# Mutations at the interface of a minibinder for dihydrofolate reductase

The target is dihydrofolate reductase from Cytophagales, an enzyme that reduces dihydrofolate to tetrahydrofolate. The binder is a 63-residue minibinder.

Target sequence: MKITAIVAVDKNGAMGVENRLLCHLPDDLKFFKERTLGKTVIMGRRTFESIGKPLPNRYNIILTRQSTYEVDNCLIKHSIPECIDTLETLRGKDEEVFIIGGASIFEQTLAKWDKIILTVIDHEFTEADAFFPNFEAIYNNNSKGGGWNSKKLLLNHTIDERHKYSYSVYEICRDRRYTSKQSQIRQFQFI

Starting binder sequence: SIQEKAAEALRRDLGIEDLELLRAKKEPKGWALHVEIDGEPNFLQVPFTRLSEDAQRYLAEFA

The two are predicted to dock like this:
């Protein structure tokens, strides 16, 4: 099972304000739809309530601690292991699954991501109150970033009549070989 | 087939005519379902209380 985070951020890793997106980028929303269509999306309750309905033509999971939360056309789950177990039965082990936010869900799931699809908006939104975790380490390919050492530019988008800001979209992958080495090093530290 | 029987029971119990059942997983308080509705992908989470005894029996055999 491949776990992909997908998100749009500003120059500083900001992704939202008062449970809303920072700005309207219709072509980035189209890209998001194209990448997630027919796939499973996992989101927090606040993100779901901000969207207002399940994303059409996708498999929707809401991750929440609320035991009585119910929404038509969604699964409600209470932990990532529960999500994975259900998806392996209902979709299969080769499924690509998208984490779409919010900030708390990104923080809870970061250790499990295999890939990030990252839109970076060429602006700083100083009013922002929600941030993508470890943005600097991940985006700048720092050695302390947990093996995020493959960054590929997918596209650049210029300003136009429908887009107030330009942006770039990146695919960032984790190198699990470095993660395995670090695990082996930690084990030897206790001998 | 048991899959068709389960789908027919779900259509009746849930009032969804264009439901096709693909997979099911029993949960402590109901069923998690992988379905298509009008040919479109969907997940349903259905408590036992929304299902007839026939639907629950057919789902248990199908899953």
């Amino acid at each position: 099972m491949k776990i992909t985070a997908i998100v749009a951020v500003d120059k500083n890793g900001a992704m939202g304000v008062e449970n809303r997106l920072l700005c309207h980028l219709p072509d980035d929303l189209k890209f998001f739809k194209e990448r997630t269509l027919g796939k499973t999306v996992i989101m927090g309750r606040r993100t779901f309530e901000s969207i207002g309905k399940p994303l059409p033509n996708r498999y929707n999971i809401i991750l929440t601690r609320q035991s009585t939360y119910e929404v038509d056309n969604c699964l409600i789950k209470h932990s990532i292991p529960e999500c994975i177990d259900t998806l392996e039965t209902l979709r299969g082990k080769d499924e690509e699954v998208f984490i779409i936010g919010g900030a708390s869900i990104f923080e809870q799931t970061l250790a499990k991501w295999d890939k990030i699809i990252l839109t970076v908006i060429d602006h700083e939104f100083t009013e922002a109150d929600a941030f993508f975790p470890n943005f600097e380490a991940i985006y700048n390919n720092n050695s302390k970033g947990g093996g995020w050492n493959s960054k590929k530019l997918l596209l650049n988008h210029t300003i136009d009549e429908r887009h107030k800001y330009s942006y770039s979209v990146y695919e960032i992958c984790r190198d699990r070989r470095y993660t395995s080495k670090q695990s082996q090093i930690r084990q030897f530290q206790f001998i | 087939s048991i899959q068709e029987k389960a789908a027919e029971a779900l259509r009746r119990d849930l009032g969804i005519e264009d439901l096709e059942l693909l997979r099911a997983k029993k949960e402590p308080k109901g069923w998690a379902l992988h379905v298509e509705i009008d040919g479109e992908p969907n997940f349903l989470q259905v408590p036992f209380t929304r299902l007839s005894e026939d639907a629950q029996r057919y789902l248990a055999e199908f899953a």

No measurement supports what follows: the structures and the binding outcomes are all computed predictions.

## The site

Three binder strands form the modelled interface. On the first, Arg23 lies against the target's Leu90, Lys25 against its Asp85, Thr86 and Thr89, and Glu27 forms a salt bridge with its Lys77. On the second, Ala32 touches the target's Leu75, while His34 contacts its Tyr59, Leu90 and Arg91. On the third, Phe43 sits among the target's Tyr59, Ile61, Leu75, Leu87, Leu90 and Arg91 and pairs with Cys74 through the backbone. Around it, Glu40 and Pro41 meet the target's Asn57, Asn42 and Leu44 meet its Asn73, and Gln45 reaches its Leu75 and Ile76. The site thus combines a greasy centre with a charged and polar rim.

Each step below is compared with the baseline, the best design up to that point.

## Step 1: Arg23 to Trp and Ile37 to Tyr

If Arg23 to Trp and Ile37 to Tyr are made, the binder is predicted to bind the target far worse, so the starting design remains the baseline. Arg23 lies on the target's Leu90, and Ile37 only grazes its Asn73. The model places neither new side chain reliably, so the contacts cannot explain the loss or divide it between the two.

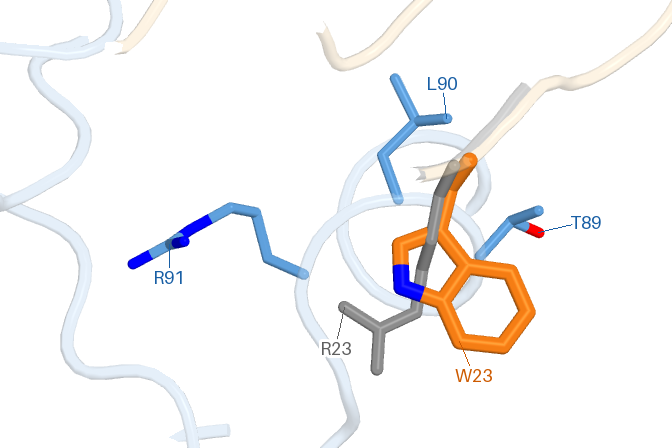
Close-up of Arg23 to Trp with the target's Thr89, Leu90 and Arg91; the old side chain is gray, the new one orange and the target's residues blue. Here and below, any dashes link polar atoms that lie close in one sampled model; the text goes by what most predictions agree on, which may be fewer bonds.

## Step 2: Glu27 to Gln, Ala32 to Gly and Leu44 to Arg

Shown here is the binder carrying Glu27 to Gln, Ala32 to Gly and Leu44 to Arg, which is predicted to underperform the baseline by a wide margin and is dropped. The old residues bridge to the target's Lys77, touch its Leu75 and cover its Asn73, respectively. The new ones have no reliable modelled placement. Losing the charge at position 27 may contribute, but the mutations are not separated.

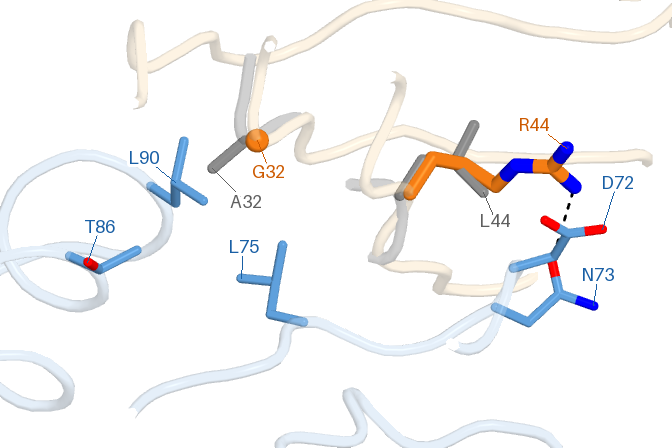
Close-up of Leu44 to Arg and Ala32 to Gly with the target's Asp72, Asn73, Leu75, Thr86 and Leu90.

## Step 3: Glu27 to Ile, Pro41 to Ile and Phe43 to Trp

By the model's reckoning, the variant with Glu27 to Ile, Pro41 to Ile and Phe43 to Trp is a much weaker binder than the baseline, which stays unchanged. It gives up Glu27's charge opposite the target's Lys77 and alters Pro41, which rests on Asn57 and Tyr59, as well as the central Phe43. With no dependable pose for the new residues, the cause stays open.

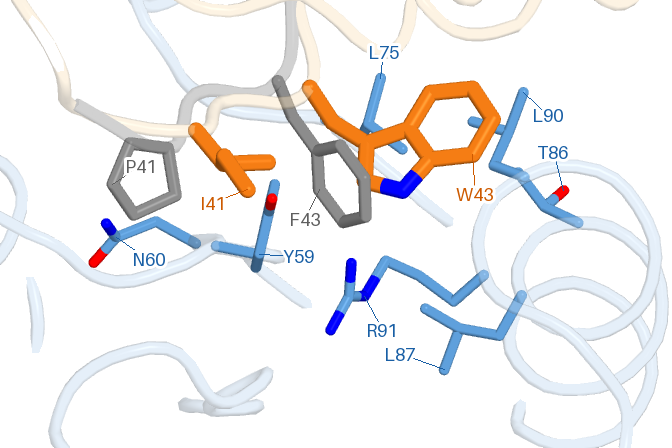
Close-up of Phe43 to Trp and Pro41 to Ile, laid onto the earlier design's pose, with the target's Tyr59, Asn60, Leu75, Thr86, Leu87, Leu90 and Arg91.

## Step 4: Arg23 to Lys, Glu40 to Ala and Pro47 to Lys

If the binder is given Arg23 to Lys, Glu40 to Ala and Pro47 to Lys, it will likely bind the target better, and this variant becomes the baseline. Lys23 keeps the contact with the target's Leu90, while Ala40 retains only a trace of Glu40's contact with Asn57. Pro47 has no steady partner, whereas Lys47 forms a salt bridge with the target's Glu70. That added charge pairing is a plausible source of the gain, though the three mutations are untested apart.

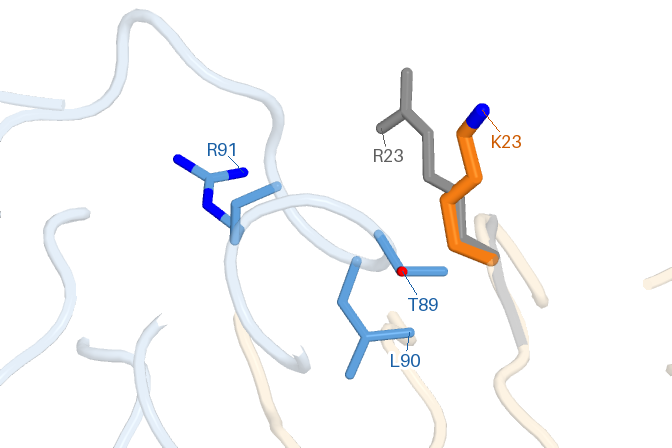
Close-up of Arg23 to Lys with the target's Thr89, Leu90 and Arg91.

## Step 5: Lys23 to Ile and Glu27 to Asp

Consider Lys23 to Ile with Glu27 to Asp. Relative to the baseline, the predicted affinity for the target is greatly lowered, and the pair is not kept. Ile23 still covers the target's Leu90 and adds Thr89, and Asp27 preserves the salt bridge with Lys77. Elsewhere, the binder's Asn42 loses its hydrogen bond to the target's Asn73. These contacts do not account for so large a drop.

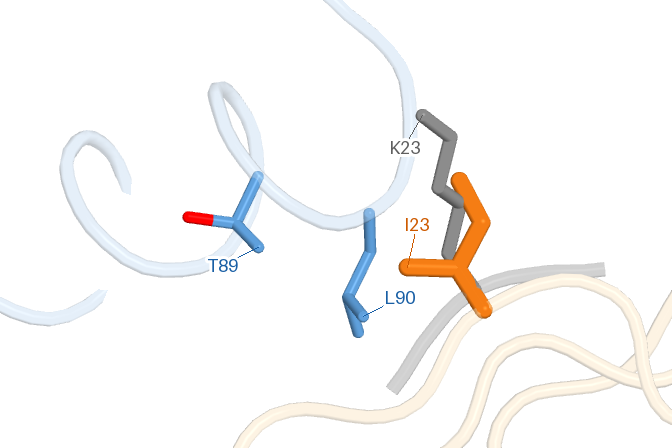
Close-up of Lys23 to Ile with the target's Thr89 and Leu90.

## Step 6: Gln3 to Arg and Leu44 to Gln

In simulations of the complex with the target, the variant with Gln3 to Arg and Leu44 to Gln is predicted to bind more favorably than the baseline, and it takes over that role. Position 3, on the first helix, has no steady target contact before or after. Leu44 lies against the target's Asn73, and Gln44 hydrogen-bonds to it instead. A polar side chain probably suits this polar neighbour better, but the share of each mutation is unknown.

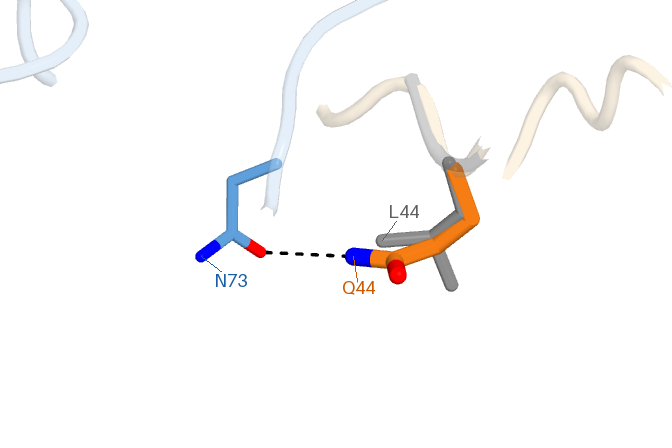
Close-up of Leu44 to Gln with the target's Asn73.

## Step 7: Lys25 to Gln and Asn42 to His

If Lys25 to Gln and Asn42 to His are made, the binder is predicted to bind the target far worse; the baseline holds. Lys25 has a salt bridge with the target's Asp85, which neutral Gln25 replaces with hydrogen bonds to Asp85, Thr86 and Thr89. Asn42 hydrogen-bonds to the target's Asn73, but His42 makes only faint contact there. Losing that bond may matter, although the two mutations remain entangled.

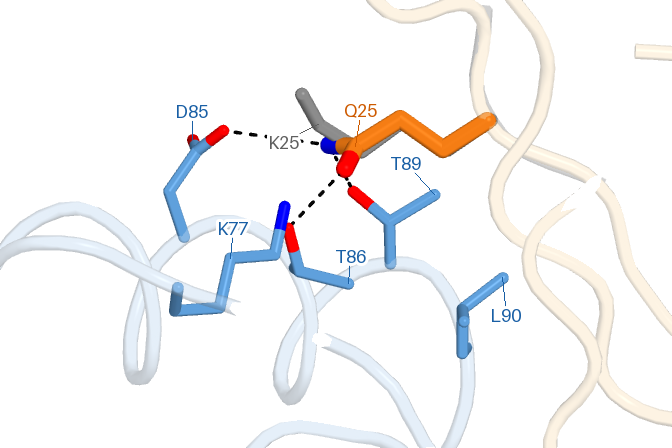
Close-up of Lys25 to Gln with the target's Lys77, Asp85, Thr86, Thr89 and Leu90.

## Step 8: Lys23 to His, Glu27 to Leu and Lys47 to Pro

Shown here is the binder carrying Lys23 to His, Glu27 to Leu and Lys47 to Pro, which is predicted to underperform the baseline and is set aside. His23 keeps the contact with the target's Leu90. Leu27 and Pro47, however, cannot maintain the salt bridges that Glu27 and Lys47 make with the target's Lys77 and Glu70. The loss of two charge pairings likely contributes.

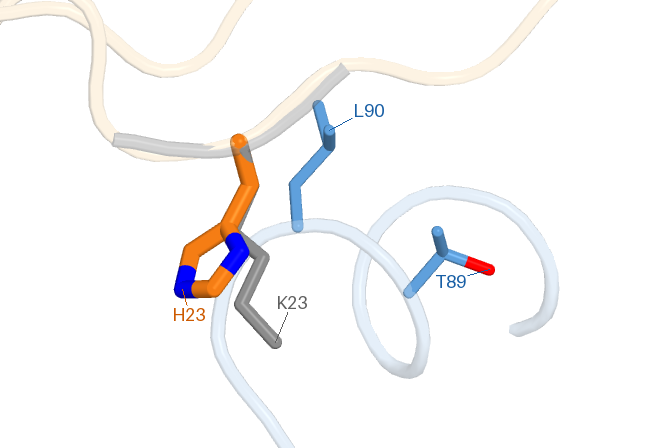
Close-up of Lys23 to His with the target's Thr89 and Leu90.

## Step 9: Ile37 to Leu, Phe43 to Tyr and Lys47 to Leu

By the model's reckoning, the variant with Ile37 to Leu, Phe43 to Tyr and Lys47 to Leu is a weaker binder than the baseline, which is retained. Leu37 grazes the target's Asn73 as Ile37 does. Tyr43 gains a hydrogen bond to Thr40 and keeps the backbone pairing with Cys74, but loses Leu87. Leu47 gives up the salt bridge with Glu70, a likely cost, though not one the model isolates.

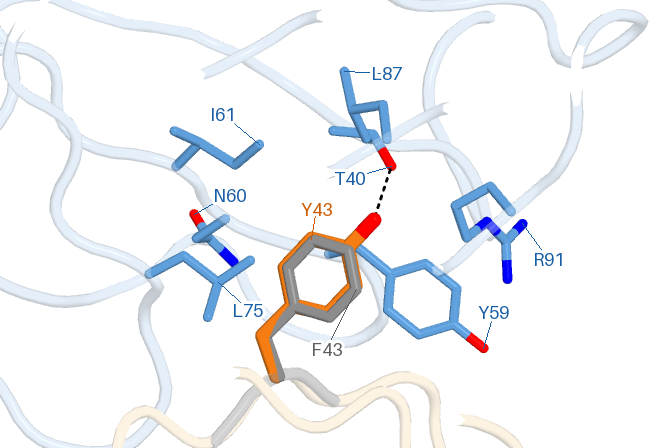
Close-up of Phe43 to Tyr with the target's Thr40, Tyr59, Asn60, Ile61, Leu75, Leu87 and Arg91.

## Step 10: Pro41 to Glu and Phe43 to Ala

If the binder is given Pro41 to Glu and Phe43 to Ala, it will likely bind the target far worse, so neither mutation is carried forward. Glu41 gains a salt bridge with the target's Arg91 but leaves Asn57, Arg58 and Tyr59. The small Ala43 keeps Tyr59, Leu75 and Cys74 while losing Ile61, Leu87, Leu90 and the backbone pairing. The emptied greasy centre probably outweighs the new charge pair.

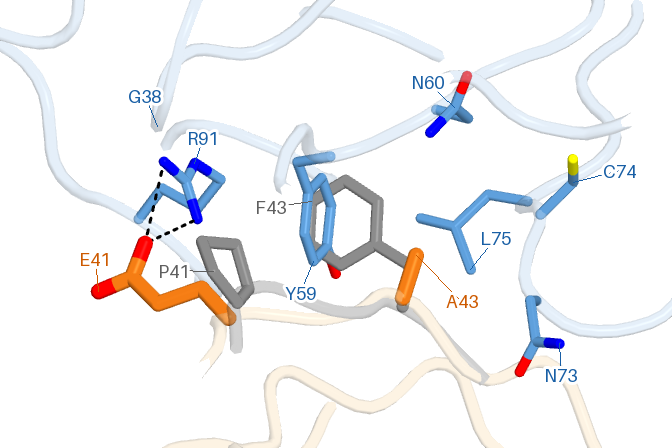
Close-up of Phe43 to Ala and Pro41 to Glu with the target's Gly38, Tyr59, Asn60, Asn73, Cys74, Leu75 and Arg91.

## Step 11: Ala40 to Asn

Consider Ala40 to Asn. Relative to the baseline, the predicted affinity for the target is neither clearly raised nor lowered, and Ala40 stays. Both side chains only brush the target's Asn57, which fits the flat result.

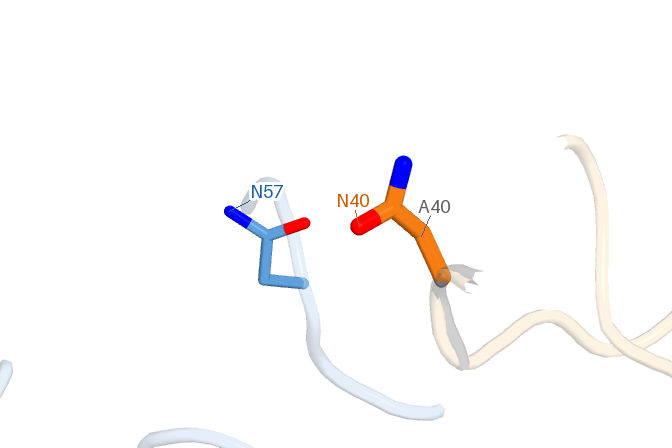
Close-up of Ala40 to Asn with the target's Asn57.

## Step 12: Lys25 to Tyr, Pro41 to Glu and Phe43 to Leu

In simulations of the complex with the target, the variant with Lys25 to Tyr, Pro41 to Glu and Phe43 to Leu is predicted to bind far less favorably than the baseline, which stands. Tyr25 trades the salt bridge with Asp85 for added contact with Leu90. Glu41 again pairs with the target's Arg91. Leu43 holds Tyr59, Leu75 and Leu90 but loses Ile61, Leu87, Arg91 and the Cys74 backbone pairing, so a poorer fit at the centre is a reasonable suspect.

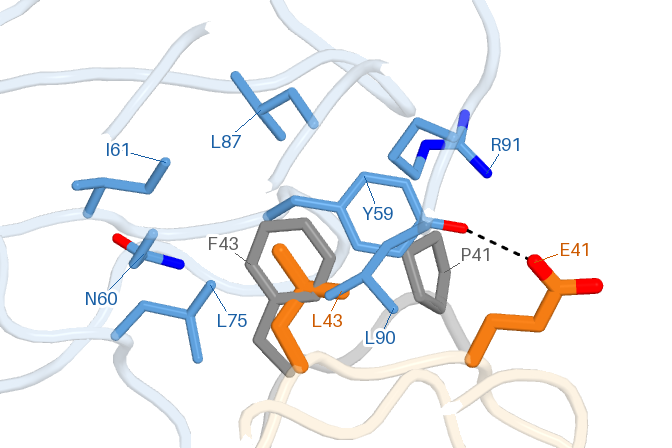
Close-up of Phe43 to Leu and Pro41 to Glu with the target's Tyr59, Asn60, Ile61, Leu75, Leu87, Leu90 and Arg91.

## Step 13: His34 to Arg

If His34 to Arg is made, the binder is predicted to bind the target better, and Arg34 enters the baseline. His34 hydrogen-bonds to the target's Tyr59 and Arg91. Arg34 gives up those bonds, keeps the one to Leu90's backbone and forms a salt bridge with Glu95. Nearby, Lys23 now hydrogen-bonds to Arg91's backbone. The new pairing with Glu95 probably drives the gain.

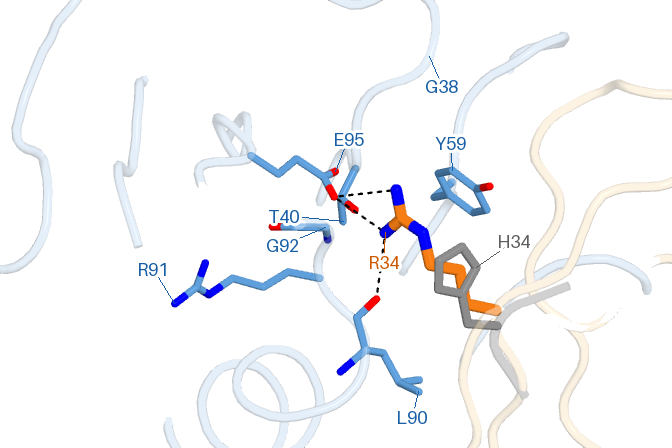
Close-up of His34 to Arg with the target's Gly38, Thr40, Tyr59, Leu90, Arg91, Gly92 and Glu95.

## Step 14: Lys25 to Tyr

Shown here is the binder carrying Lys25 to Tyr, which is predicted roughly to match the baseline; Lys25 is kept. Both residues lie against the target's Asp85, Thr86, Thr89 and Leu90. Tyr25 lacks the salt bridge with Asp85, but its broad aromatic side chain may compensate.

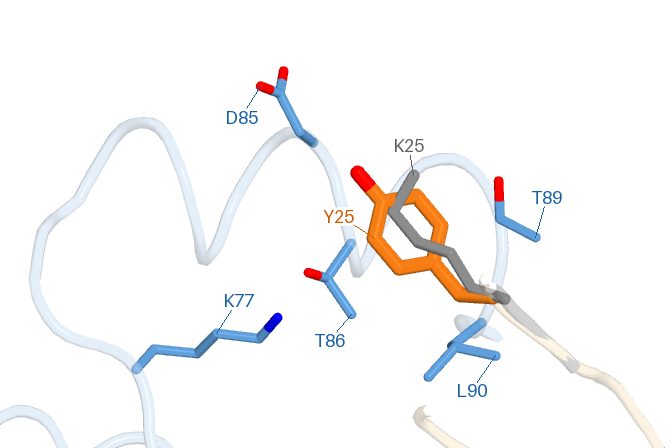
Close-up of Lys25 to Tyr with the target's Lys77, Asp85, Thr86, Thr89 and Leu90.

## Step 15: Arg34 to Gln and Ile37 to Phe

By the model's reckoning, the variant with Arg34 to Gln and Ile37 to Phe is a weaker binder than the baseline, and Arg34 and Ile37 remain. Gln34 gains a hydrogen bond to the target's Tyr59 but, being neutral, loses the salt bridge with Glu95. Phe37 touches Asn73 as slightly as Ile37 does. The lost charge pairing is the likelier cause, though Phe37 is not excluded.

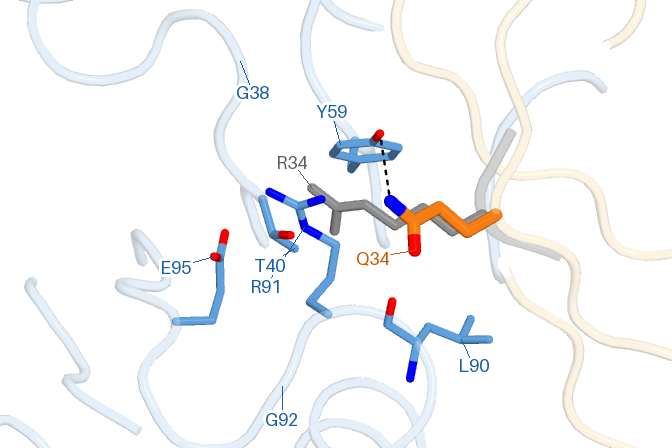
Close-up of Arg34 to Gln with the target's Gly38, Thr40, Tyr59, Leu90, Arg91, Gly92 and Glu95.

## Step 16: Pro41 to Glu, Phe43 to Ala and Gln44 to Tyr

If the binder is given Pro41 to Glu, Phe43 to Ala and Gln44 to Tyr, it will likely bind the target far worse, leaving the baseline in place. In that baseline, Phe43 also reaches the target's Thr40 and Asn60, and Gln44 hydrogen-bonds to Asn73. The new side chains have no trustworthy placement. Shrinking Phe43 may again be costly, but the effects cannot be separated.

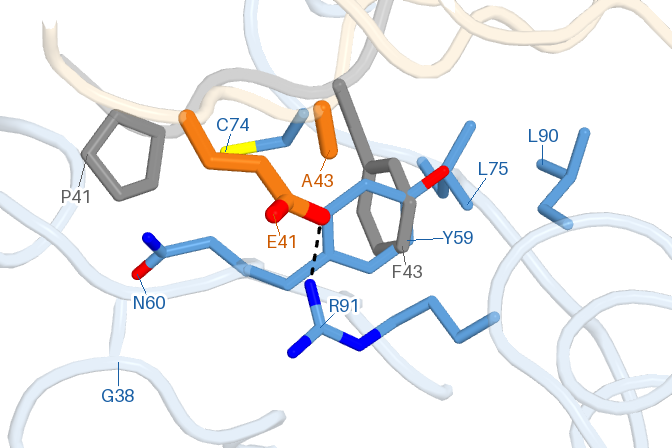
Close-up of Phe43 to Ala and Pro41 to Glu with the target's Gly38, Tyr59, Asn60, Cys74, Leu75, Leu90 and Arg91.

## Step 17: Pro41 to Gln and Phe43 to Thr

Consider Pro41 to Gln with Phe43 to Thr. Relative to the baseline, the predicted affinity for the target is greatly lowered, and both mutations are discarded. Pro41 covers the target's Asn57, Arg58 and Tyr59. Thr43 is smaller and more polar than Phe43, which suits a greasy centre poorly, but the model gives neither new residue a firm position.

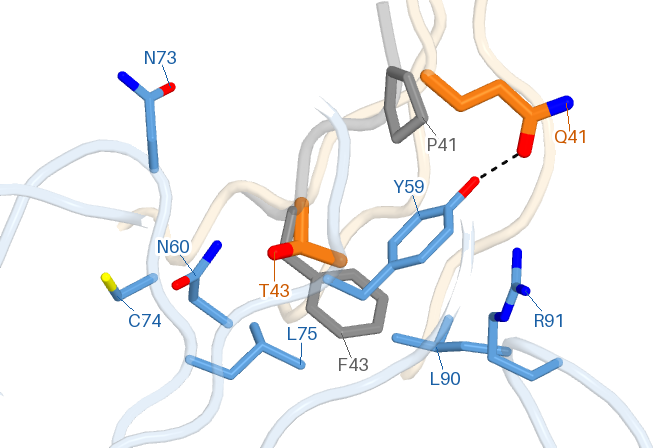
Close-up of Phe43 to Thr and Pro41 to Gln with the target's Tyr59, Asn60, Asn73, Cys74, Leu75, Leu90 and Arg91.

## Step 18: Phe43 to Ile

In simulations of the complex with the target, the Phe43 to Ile variant is predicted to bind far less favorably than the baseline, so Phe43 stays. Ile43 keeps the target's Cys74, Leu75 and Leu90 but loses Thr40, Tyr59, Asn60, Ile61 and the backbone pairing with Cys74. Here the mutation stands alone: a greasy side chain is not enough, probably because Ile lacks the size and aromatic face of Phe.

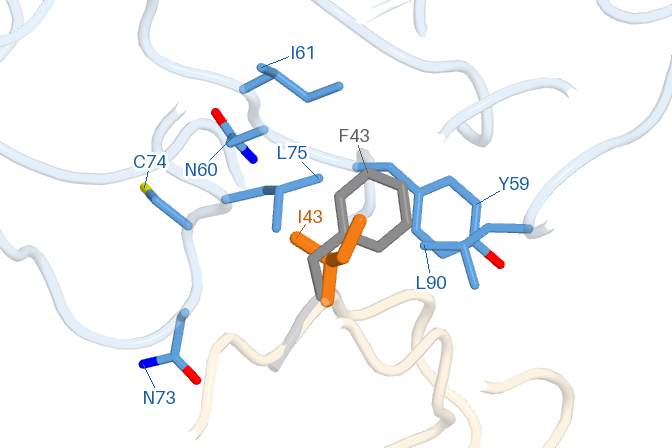
Close-up of Phe43 to Ile with the target's Tyr59, Asn60, Ile61, Asn73, Cys74, Leu75 and Leu90.

## The final design

The overall best is the variant from Step 13. It carries Gln3 to Arg, Arg23 to Lys, His34 to Arg, Glu40 to Ala, Leu44 to Gln and Pro47 to Lys, and is predicted to bind far better than the starting design.

Final binder sequence: SIREKAAEALRRDLGIEDLELLKAKKEPKGWALRVEIDGAPNFQQVKFTRLSEDAQRYLAEFA

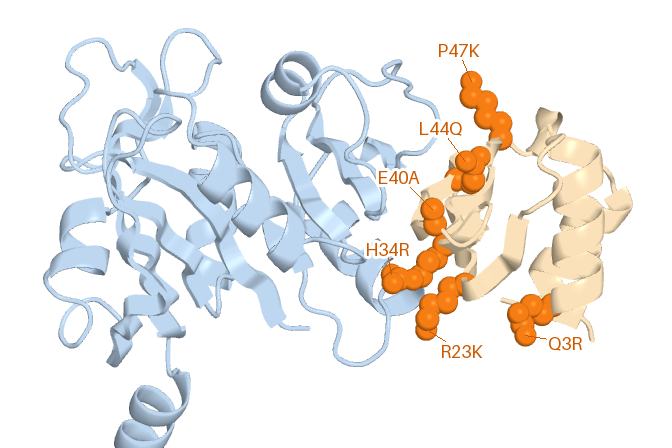
The whole final complex, with the target pale blue, the binder pale orange and the side chains that differ from the start shown as orange spheres.

## What this target wants from a binder

The predictions favor a large, nonpolar aromatic residue at binder position 43, set among the target's Tyr59, Ile61, Leu75 and Leu90. Phe is the best residue tried; Ile fails on its own, and Trp, Tyr, Ala, Leu and Thr all appear in weaker combinations.

Around that centre, the predictions favor matched charges. Arg34 opposite the target's Glu95 has the clearest support. Glu27 opposite Lys77 and Lys47 opposite Glu70 are also favored, although their replacements were never tested alone. Keeping a salt bridge is no guarantee, as Asp27 shows in its failed pairing with Ile23. Lys23 is the safest choice at its position, again on combined evidence.

Near the target's Asn73, polar Asn42 and Gln44 look suitable. Position 25 accepts Lys or Tyr, and position 40 accepts Ala or Asn. Pro41 is best kept, but it was only ever replaced together with Phe43, so its own importance is unresolved. Above all, the predictions advise against shrinking Phe43 or giving up charge pairs at the rim for neutral side chains.